The starting design is a 124-residue nanobody against a PqqD family peptide modification chaperone from Metabacillus. Both chains are numbered sequentially, without an antibody numbering scheme.

Target: MINKKPVLDYLINIKKAGKDTYLIRGRESWVLNDVAEEVCMLATGKNTVGEMSKLISTKFNEKENVVQDDIKDLLLYFERENIIKF

Starting design: DVQLVESGGGLVHPGGSLRLSCAASGRTYRILLIGWFRQAPGKDREFVAAILWKSGTTYYADSVQGRFTISRDNDKNSVYLQMNSLKPEDTAVYYCAALASVRVSLAPEDYNYWGRGTQVTVSS

Folding the sequences together gives this model.
Amino acid sequence: MINKKPVLDYLINIKKAGKDTYLIRGRESWVLNDVAEEVCMLATGKNTVGEMSKLISTKFNEKENVVQDDIKDLLLYFERENIIKF
Amino acid sequence: DVQLVESGGGLVHPGGSLRLSCAASGRTYRILLIGWFRQAPGKDREFVAAILWKSGTTYYADSVQGRFTISRDNDKNSVYLQMNSLKPEDTAVYYCAALASVRVSLAPEDYNYWGRGTQVTVSS
């Protein structure tokens, strides 16, 4: 997974409502916590999972391996829901 | 991980008020929703109130709507439950809980982090 470059599915729309960030696909929606928002902003097909982990860990002032584990779990859920593709 | 510490429980008379506090610490960037559940003796834990971590959107159980108010202090990573017009049936252990997900849920089995609870007793 670490060398894969995830991309948001083209049917996913990102919508901000106040301080909340949503993913919208038809009638389905997800509300993003802080780490999920960062992953979605970086899921452009240009960043590896390893690169995401480094960038996000720096932003949260947290250990890269801890953040990488959180990101991997999130990306597996997103792939299962067809939110992202590797 | 996320740690949750409750305070503010106690004994009050019917019609009285209490304010519960929950301090969150640790990896709070994981929190989507934080709130309160309660468990009376011999009953299952039930939802009381919750607040979206970022925006402050609130959710209430029908049984407490209009009497309880949940709020968040943006600067202190703390959540408060103002309980007014307390009734004997509000007697329970109140638990702070946090949901680390991307879908809102009010079901206790979906919550990842729990405090140890604080007793609220409304004497009849």
């Amino acid at each position: 997974m670490i060398n894969k470059k995830p991309v948001l599915d083209y049917l996913i729309n990102i919508k901000k409502a106040g301080k909340d960030t949503y993913l919208i696909r038809g009638r389905e929606s997800w509300v993003l916590n802080d780490v999920a928002e960062e992953v979605c902003m970086l899921a452009t097909g240009k960043n590896t999972v390893g690169e995401m982990s480094k960038l996000i860990s720096t932003k949260f002032n947290e250990k890269e391996n801890v953040v990488q584990d959180d990101i991997k779990d999130l990306l597996l859920y997103f792939e299962r829901e067809n939110i992202i593709k590797f | 991980d996320v740690q949750l510490v409750e305070s503010g429980g106690g004994l009050v008379h019917p019609g009285g008020s209490l304010r519960l506090s929950c301090a969150a610490s640790g990896r709070t960037y994981r929190i989507l929703l934080i709130g309160w559940f309660r468990q009376a003796p011999g009953k299952d834990r039930e939802f009381v109130a919750a607040i979206l971590w970022k925006s402050g959107t609130t959710y209430y159980a029908d049984s407490v709507q209009g009497r309880f108010t949940i709020s968040r202090d943006n600067d202190k990573n703390s959540v408060y439950l103002q309980m007014n017009s307390l009734k004997p049936e509000d007697t329970a252990v109140y638990y702070c809980a946090a949901l680390a997900s991307v879908r809102v849920s009010l079901a206790p089995e979906d919550y990842n982090y729990w405090g140890r609870g604080t007793q609220v007793t409304v004497s009849s």

The nanobody's CDR1 lies against a helical patch, with R27, Y29 and R30 all reaching target D70. In CDR2, K54 pairs with target D34 and E37, while S55 hydrogen-bonds to target D20. From CDR3, V102 sits against target W30, Y77 and F78 and pairs its backbone with the strand at target V31.

All structures and effects here are computed from models of the interface, not measured.

## Design 1

R27I+R30N+K54N is expected to be a weaker binder than the start, which remains the incumbent. The neutral replacements give up the salt bridges to target D70, D34 and E37, although N30 keeps a backbone hydrogen bond to target N33. Binder Y29 gains contact with target E62 but loses target F60 and its backbone bonds to D34 and V35. Removing positive charge from an acidic surface is the likely cost.

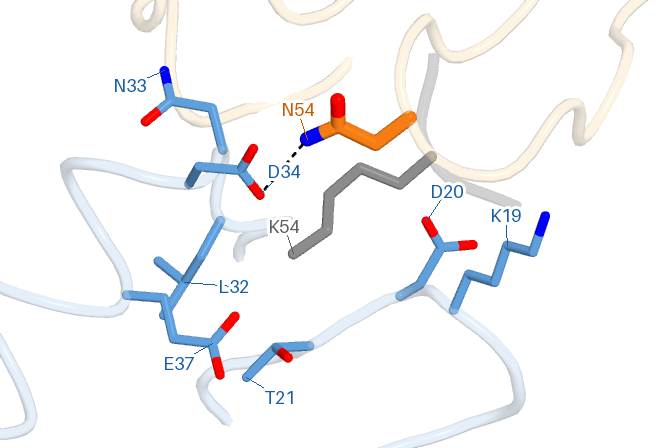
K54N near target D34 and E37, with the old side chain gray, the new one orange and target residues blue. Each close-up shows one of several predicted models, with close polar atoms joined by dashes; the text goes by what most predictions agree on, which may be fewer bonds.

## Design 2

L33M+K54R is favored by the calculation and becomes the incumbent. Arginine keeps the lysine's salt bridges to target D34 and E37 and adds a hydrogen bond to the backbone of target L32, as its broad guanidinium group can serve several acceptors. Binder Y29 also settles against target D70. Binder position 33 makes no steady contact either way, so R54 is the more visible explanation, though it is not tested alone.

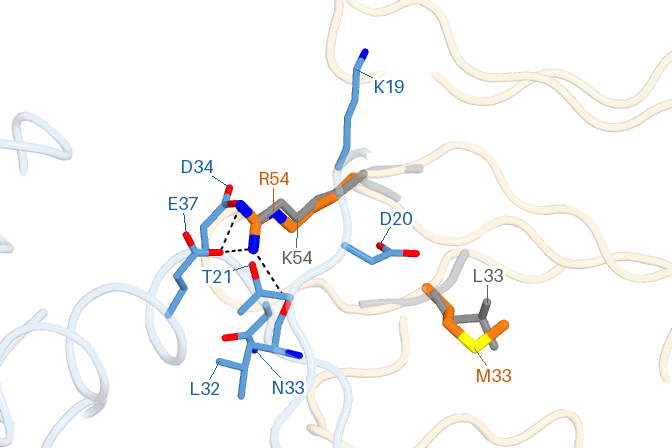
K54R and L33M, shown with target L32, D34 and E37.

## Design 3

R54H+S55P is expected to be a much weaker binder than the incumbent, and no reliable pose emerges. Histidine is shorter than arginine and mostly neutral, probably a poor partner for target D34 and E37. Proline lacks the hydroxyl that S55 offers target D20, and it constrains the loop.

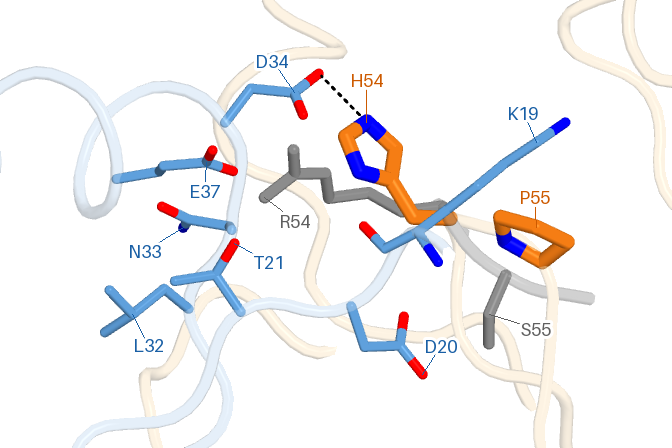
R54H and S55P near target D20, D34 and E37.

## Design 4

The calculation strongly disfavors Y29L+R54L and cannot place it with confidence. In the incumbent, Y29 rests on target V35 and F60 and hydrogen-bonds to D70. Leucine offers neither the ring nor the hydroxyl, and at binder position 54 it cannot form salt bridges. Either edit could be responsible.

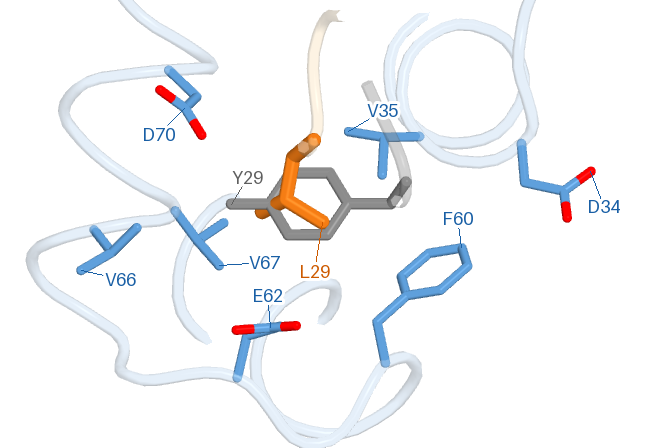
Y29L among target V35, F60 and D70.

## Design 5

I31H+S101G+A107R is expected to be a much stronger binder and takes over as the incumbent. Where S101 only grazes the target, G101 makes a backbone hydrogen bond to target N33. Binder Y29 gains contact with target E62 and V67, and binder V102 with target V31. Glycine may let CDR3 sit closer, but the credit belongs to the set. Binder H31 brushes target N33 just as isoleucine does, and position 107 has no steady contact before or after.

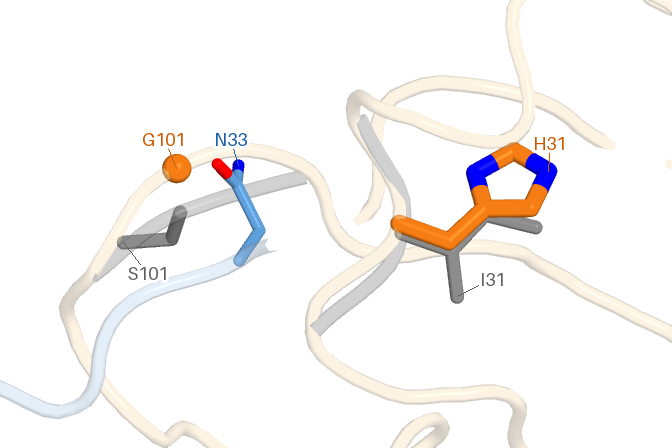
S101G and I31H beside target N33.

## Design 6

L32F+S55R+R103K is strongly disfavored, with no dependable pose, so design 5 stays. The original side chains touch target V31, D20 and W30, respectively. Phenylalanine and arginine add bulk that may not fit, and the arginine would lie near the like-charged target K19. The individual effects cannot be separated.

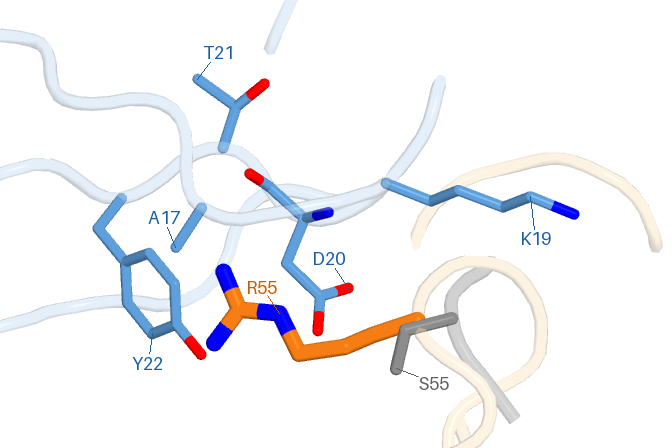
S55R laid onto the earlier design's pose, near target K19 and D20.

## Design 7

With R54S+G101A, the prediction is a much weaker binder. Serine only skims target K19, D20 and D34, giving up arginine's salt bridges and its bond to the target L32 backbone. Binder A101 keeps the bond to target N33, though binder Y29 loses target V67 and binder V102 no longer packs against target V31. Losing the long cation is the likeliest cause, but the added methyl may contribute.

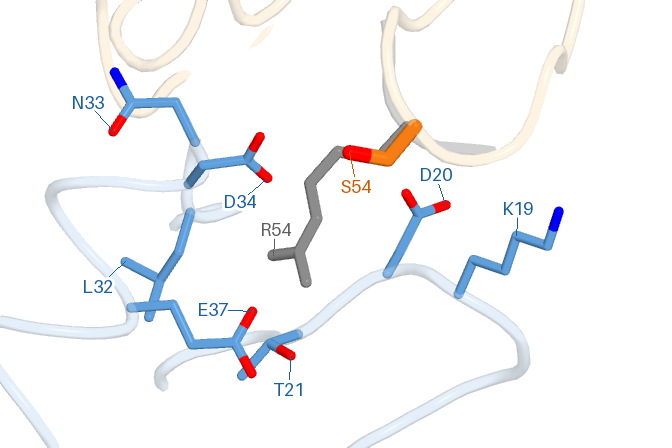
R54S near target L32, D34 and E37.

## Design 8

A100V+R103K is favored over design 5 and is carried forward. Binder R103 lies against target W30, whereas lysine hydrogen-bonds to the backbone of target S29, a plausible fit for its compact charged tip. Binder position 100 has no steady target contact with either residue, so any contribution from valine is probably indirect.

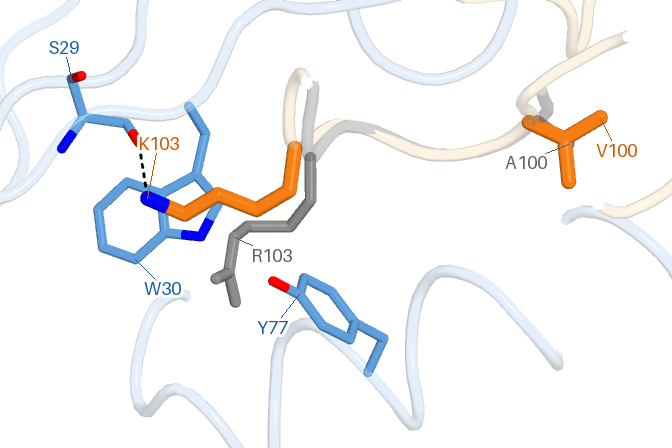
R103K and A100V, shown with target S29, W30 and Y77.

## Design 9

Y29L+L52Y is expected to be a far weaker binder than the new incumbent, and its placement is uncertain. Binder Y29 by now touches target V35, F60, E62, V67 and D70, a spread that leucine is unlikely to cover. Binder L52 only brushes target D20, and tyrosine there could crowd CDR2.

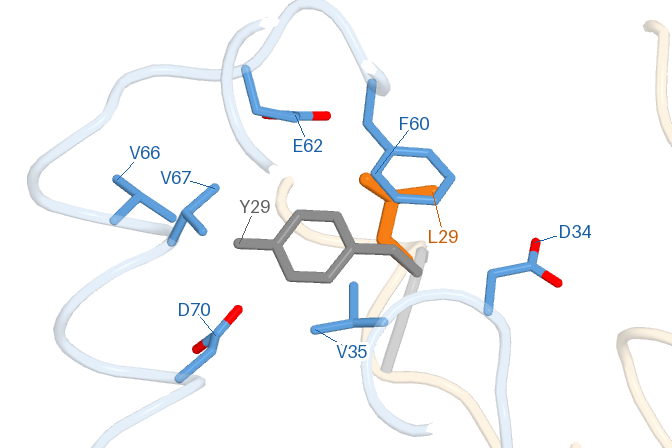
Y29L among target V35, F60, V67 and D70.

## Design 10

H31I+K103R, which restores two starting residues, is strongly disfavored. Arginine loses the bond to target S29 and only grazes target W30 and Y77, while binder Y29 loses target V67. This agrees with design 8 in suggesting lysine at 103. Binder position 31 stays in marginal contact with target N33, so the contacts do not reveal its share.

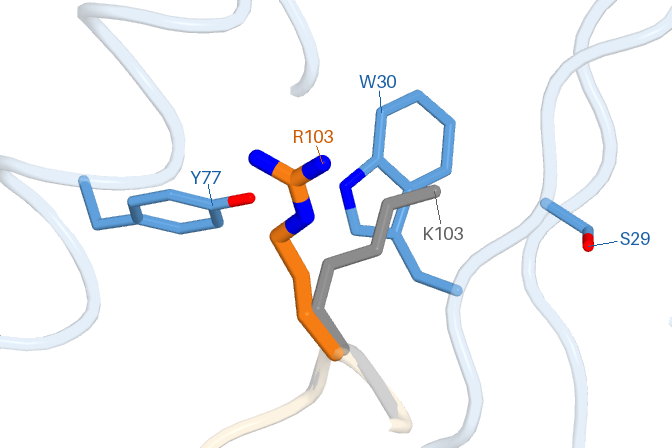
K103R near target S29, W30 and Y77.

## Design 11

The calculation heavily disfavors V102W+K103S. Valine nestles among target W30, V31, L32, Y77 and F78. Tryptophan instead lies on target A36, L74 and Y77, and the backbone pairing with target V31 disappears. Binder S103 has no steady contact, and binder G101 loses its bond to target N33. The large ring probably pushes CDR3 off the strand.

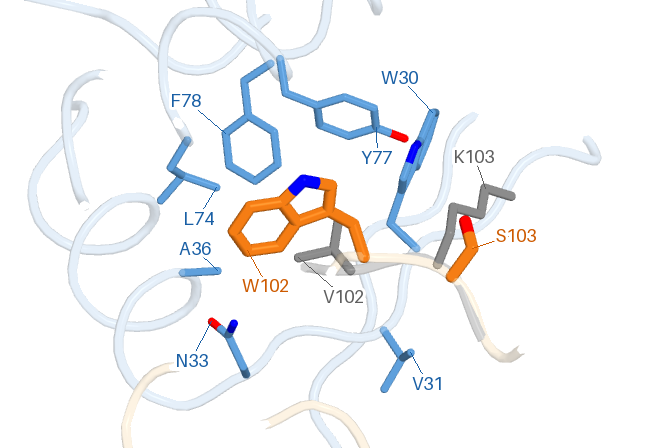
V102W and K103S near target W30, V31, L74 and Y77.

## Design 12

Y29W+R30G+L52G is expected to be a much weaker binder and yields no trustworthy pose. Tryptophan is aromatic but cannot put a hydroxyl where tyrosine meets target D70, and R30G removes a salt bridge to that same aspartate. The new glycines may also loosen the loops.

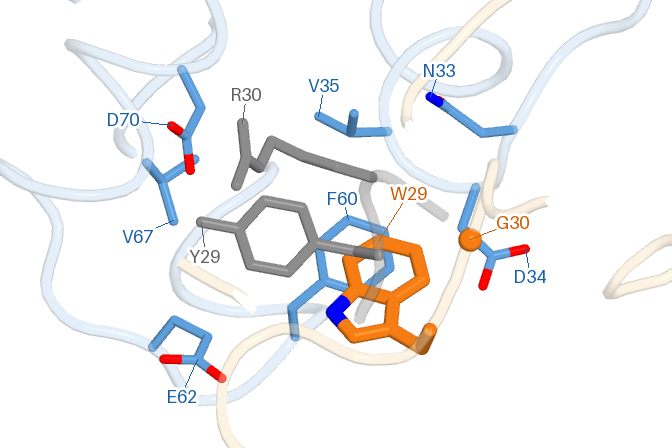
Y29W and R30G laid onto the earlier design's pose, near target V35, F60 and D70.

## Design 13

Y29F+R30S is also strongly disfavored. Phenylalanine preserves tyrosine's packing and backbone bonds but loses the hydrogen bond to target D70. Serine keeps the backbone bond to target N33 and trades arginine's salt bridge and packing at D70 for a neutral hydrogen bond. With so much else intact, this suggests that the chemistry around target D70 matters, though the hydroxyl and the charge are lost together.

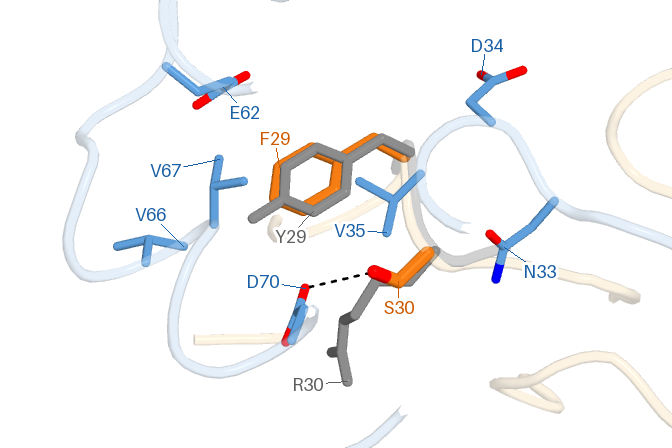
Y29F and R30S near target N33, V35 and D70.

## Design 14

A far weaker binder is predicted for R54W+T57R, which finds no convincing pose. Tryptophan is bulky and cannot replace the charge pairing with target D34 and E37. Binder T57 only skirts target D20, and a cation at that position does not appear to compensate.

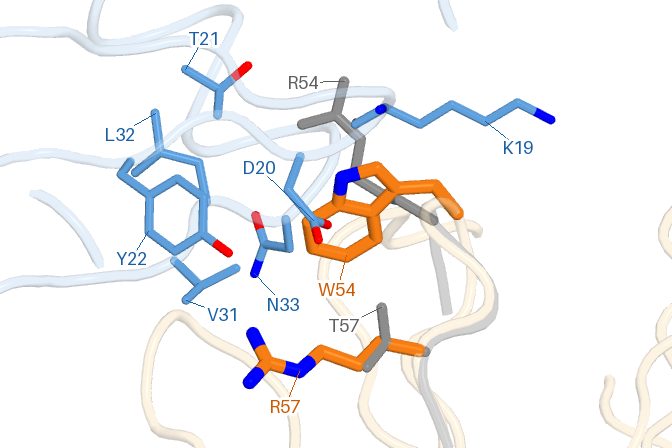
R54W and T57R laid onto the earlier design's pose, near target K19, D20 and L32.

## Design 15

H31I+G101S is strongly disfavored against the incumbent. Serine loses glycine's backbone bond to target N33. Binder Y29 loses target E62 and V67, and binder R54 no longer packs against target D34. This largely mirrors design 5 and supports H31 and G101 as a pair. Binder I31 again only brushes target N33, but its presence here and in design 10 means histidine cannot be dismissed.

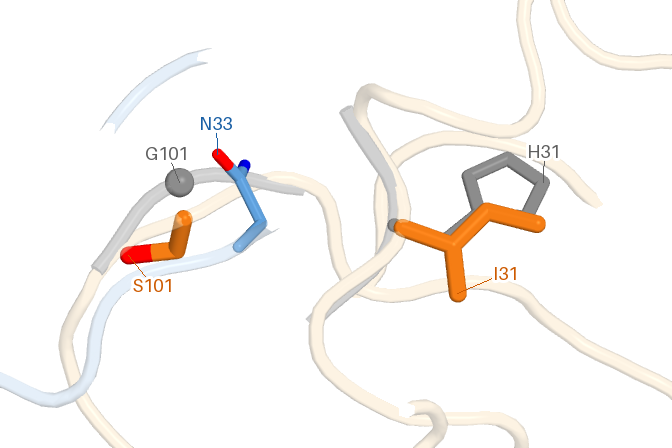
G101S and H31I beside target N33.

## Design 16

Y29D+V102P is expected to be a much weaker binder, with no reliable placement. Aspartate removes the ring and brings negative charge toward target E62 and D70. Proline has no backbone NH, which could disrupt the pairing between binder position 102 and target V31.

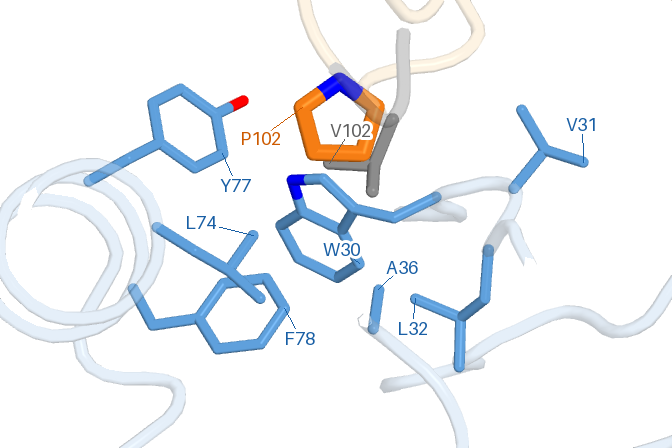
V102P among target W30, V31, Y77 and F78.

## Design 17

R27Q+Y29N+S55D is heavily disfavored, and its pose is likewise unresolved. Glutamine cannot keep R27's salt bridge to target D70, and asparagine is too small to reproduce tyrosine's packing. Binder S55 rests on target K19 and bonds to D20, so aspartate might attract the former while repelling the latter.

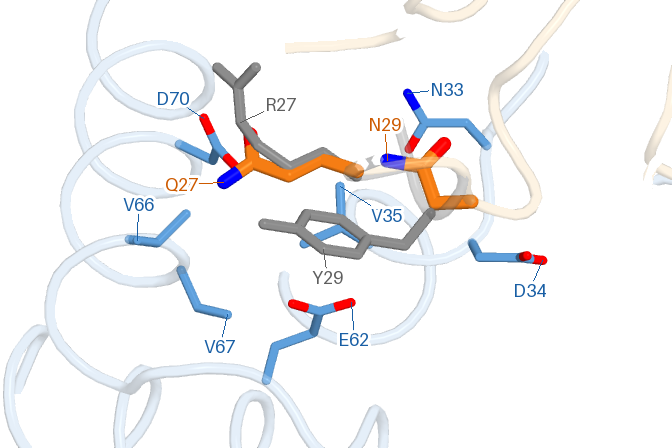
Y29N and R27Q laid onto the earlier design's pose, near target V35, V66 and D70.

## What the predictions favor

Design 8 is the best overall, carrying I31H+L33M+K54R+A100V+S101G+R103K+A107R. It has a confidently modelled interface and is expected to be a much stronger binder than the start.

Final design: DVQLVESGGGLVHPGGSLRLSCAASGRTYRHLMIGWFRQAPGKDREFVAAILWRSGTTYYADSVQGRFTISRDNDKNSVYLQMNSLKPEDTAVYYCAALVGVKVSLRPEDYNYWGRGTQVTVSS

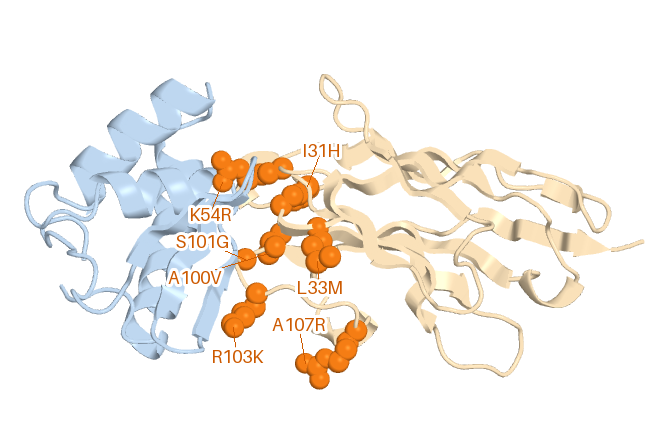
The final complex, with the target pale blue, the binder pale orange and side chains that differ from the start as orange spheres.

Since every design combines edits, preferences at single positions are inferences. The predictions favor long cations facing the target's acids: binder R27 and R30 at target D70, and binder R54 at target D34 and E37. Binder position 29 suits tyrosine, with its ring on target V35, F60 and V67 and its hydroxyl available to D70.

Along target S29 to N33, the models favor close backbone contact from binder G101, a compact hydrophobic V102 and K103. Binder H31 is worth keeping with G101, although its contacts do not explain why, and the small, polar S55 suits target D20. The calculation disfavors designs that strip charge from the acidic contacts, replace binder Y29, or put bulk or proline at binder positions 55 and 102.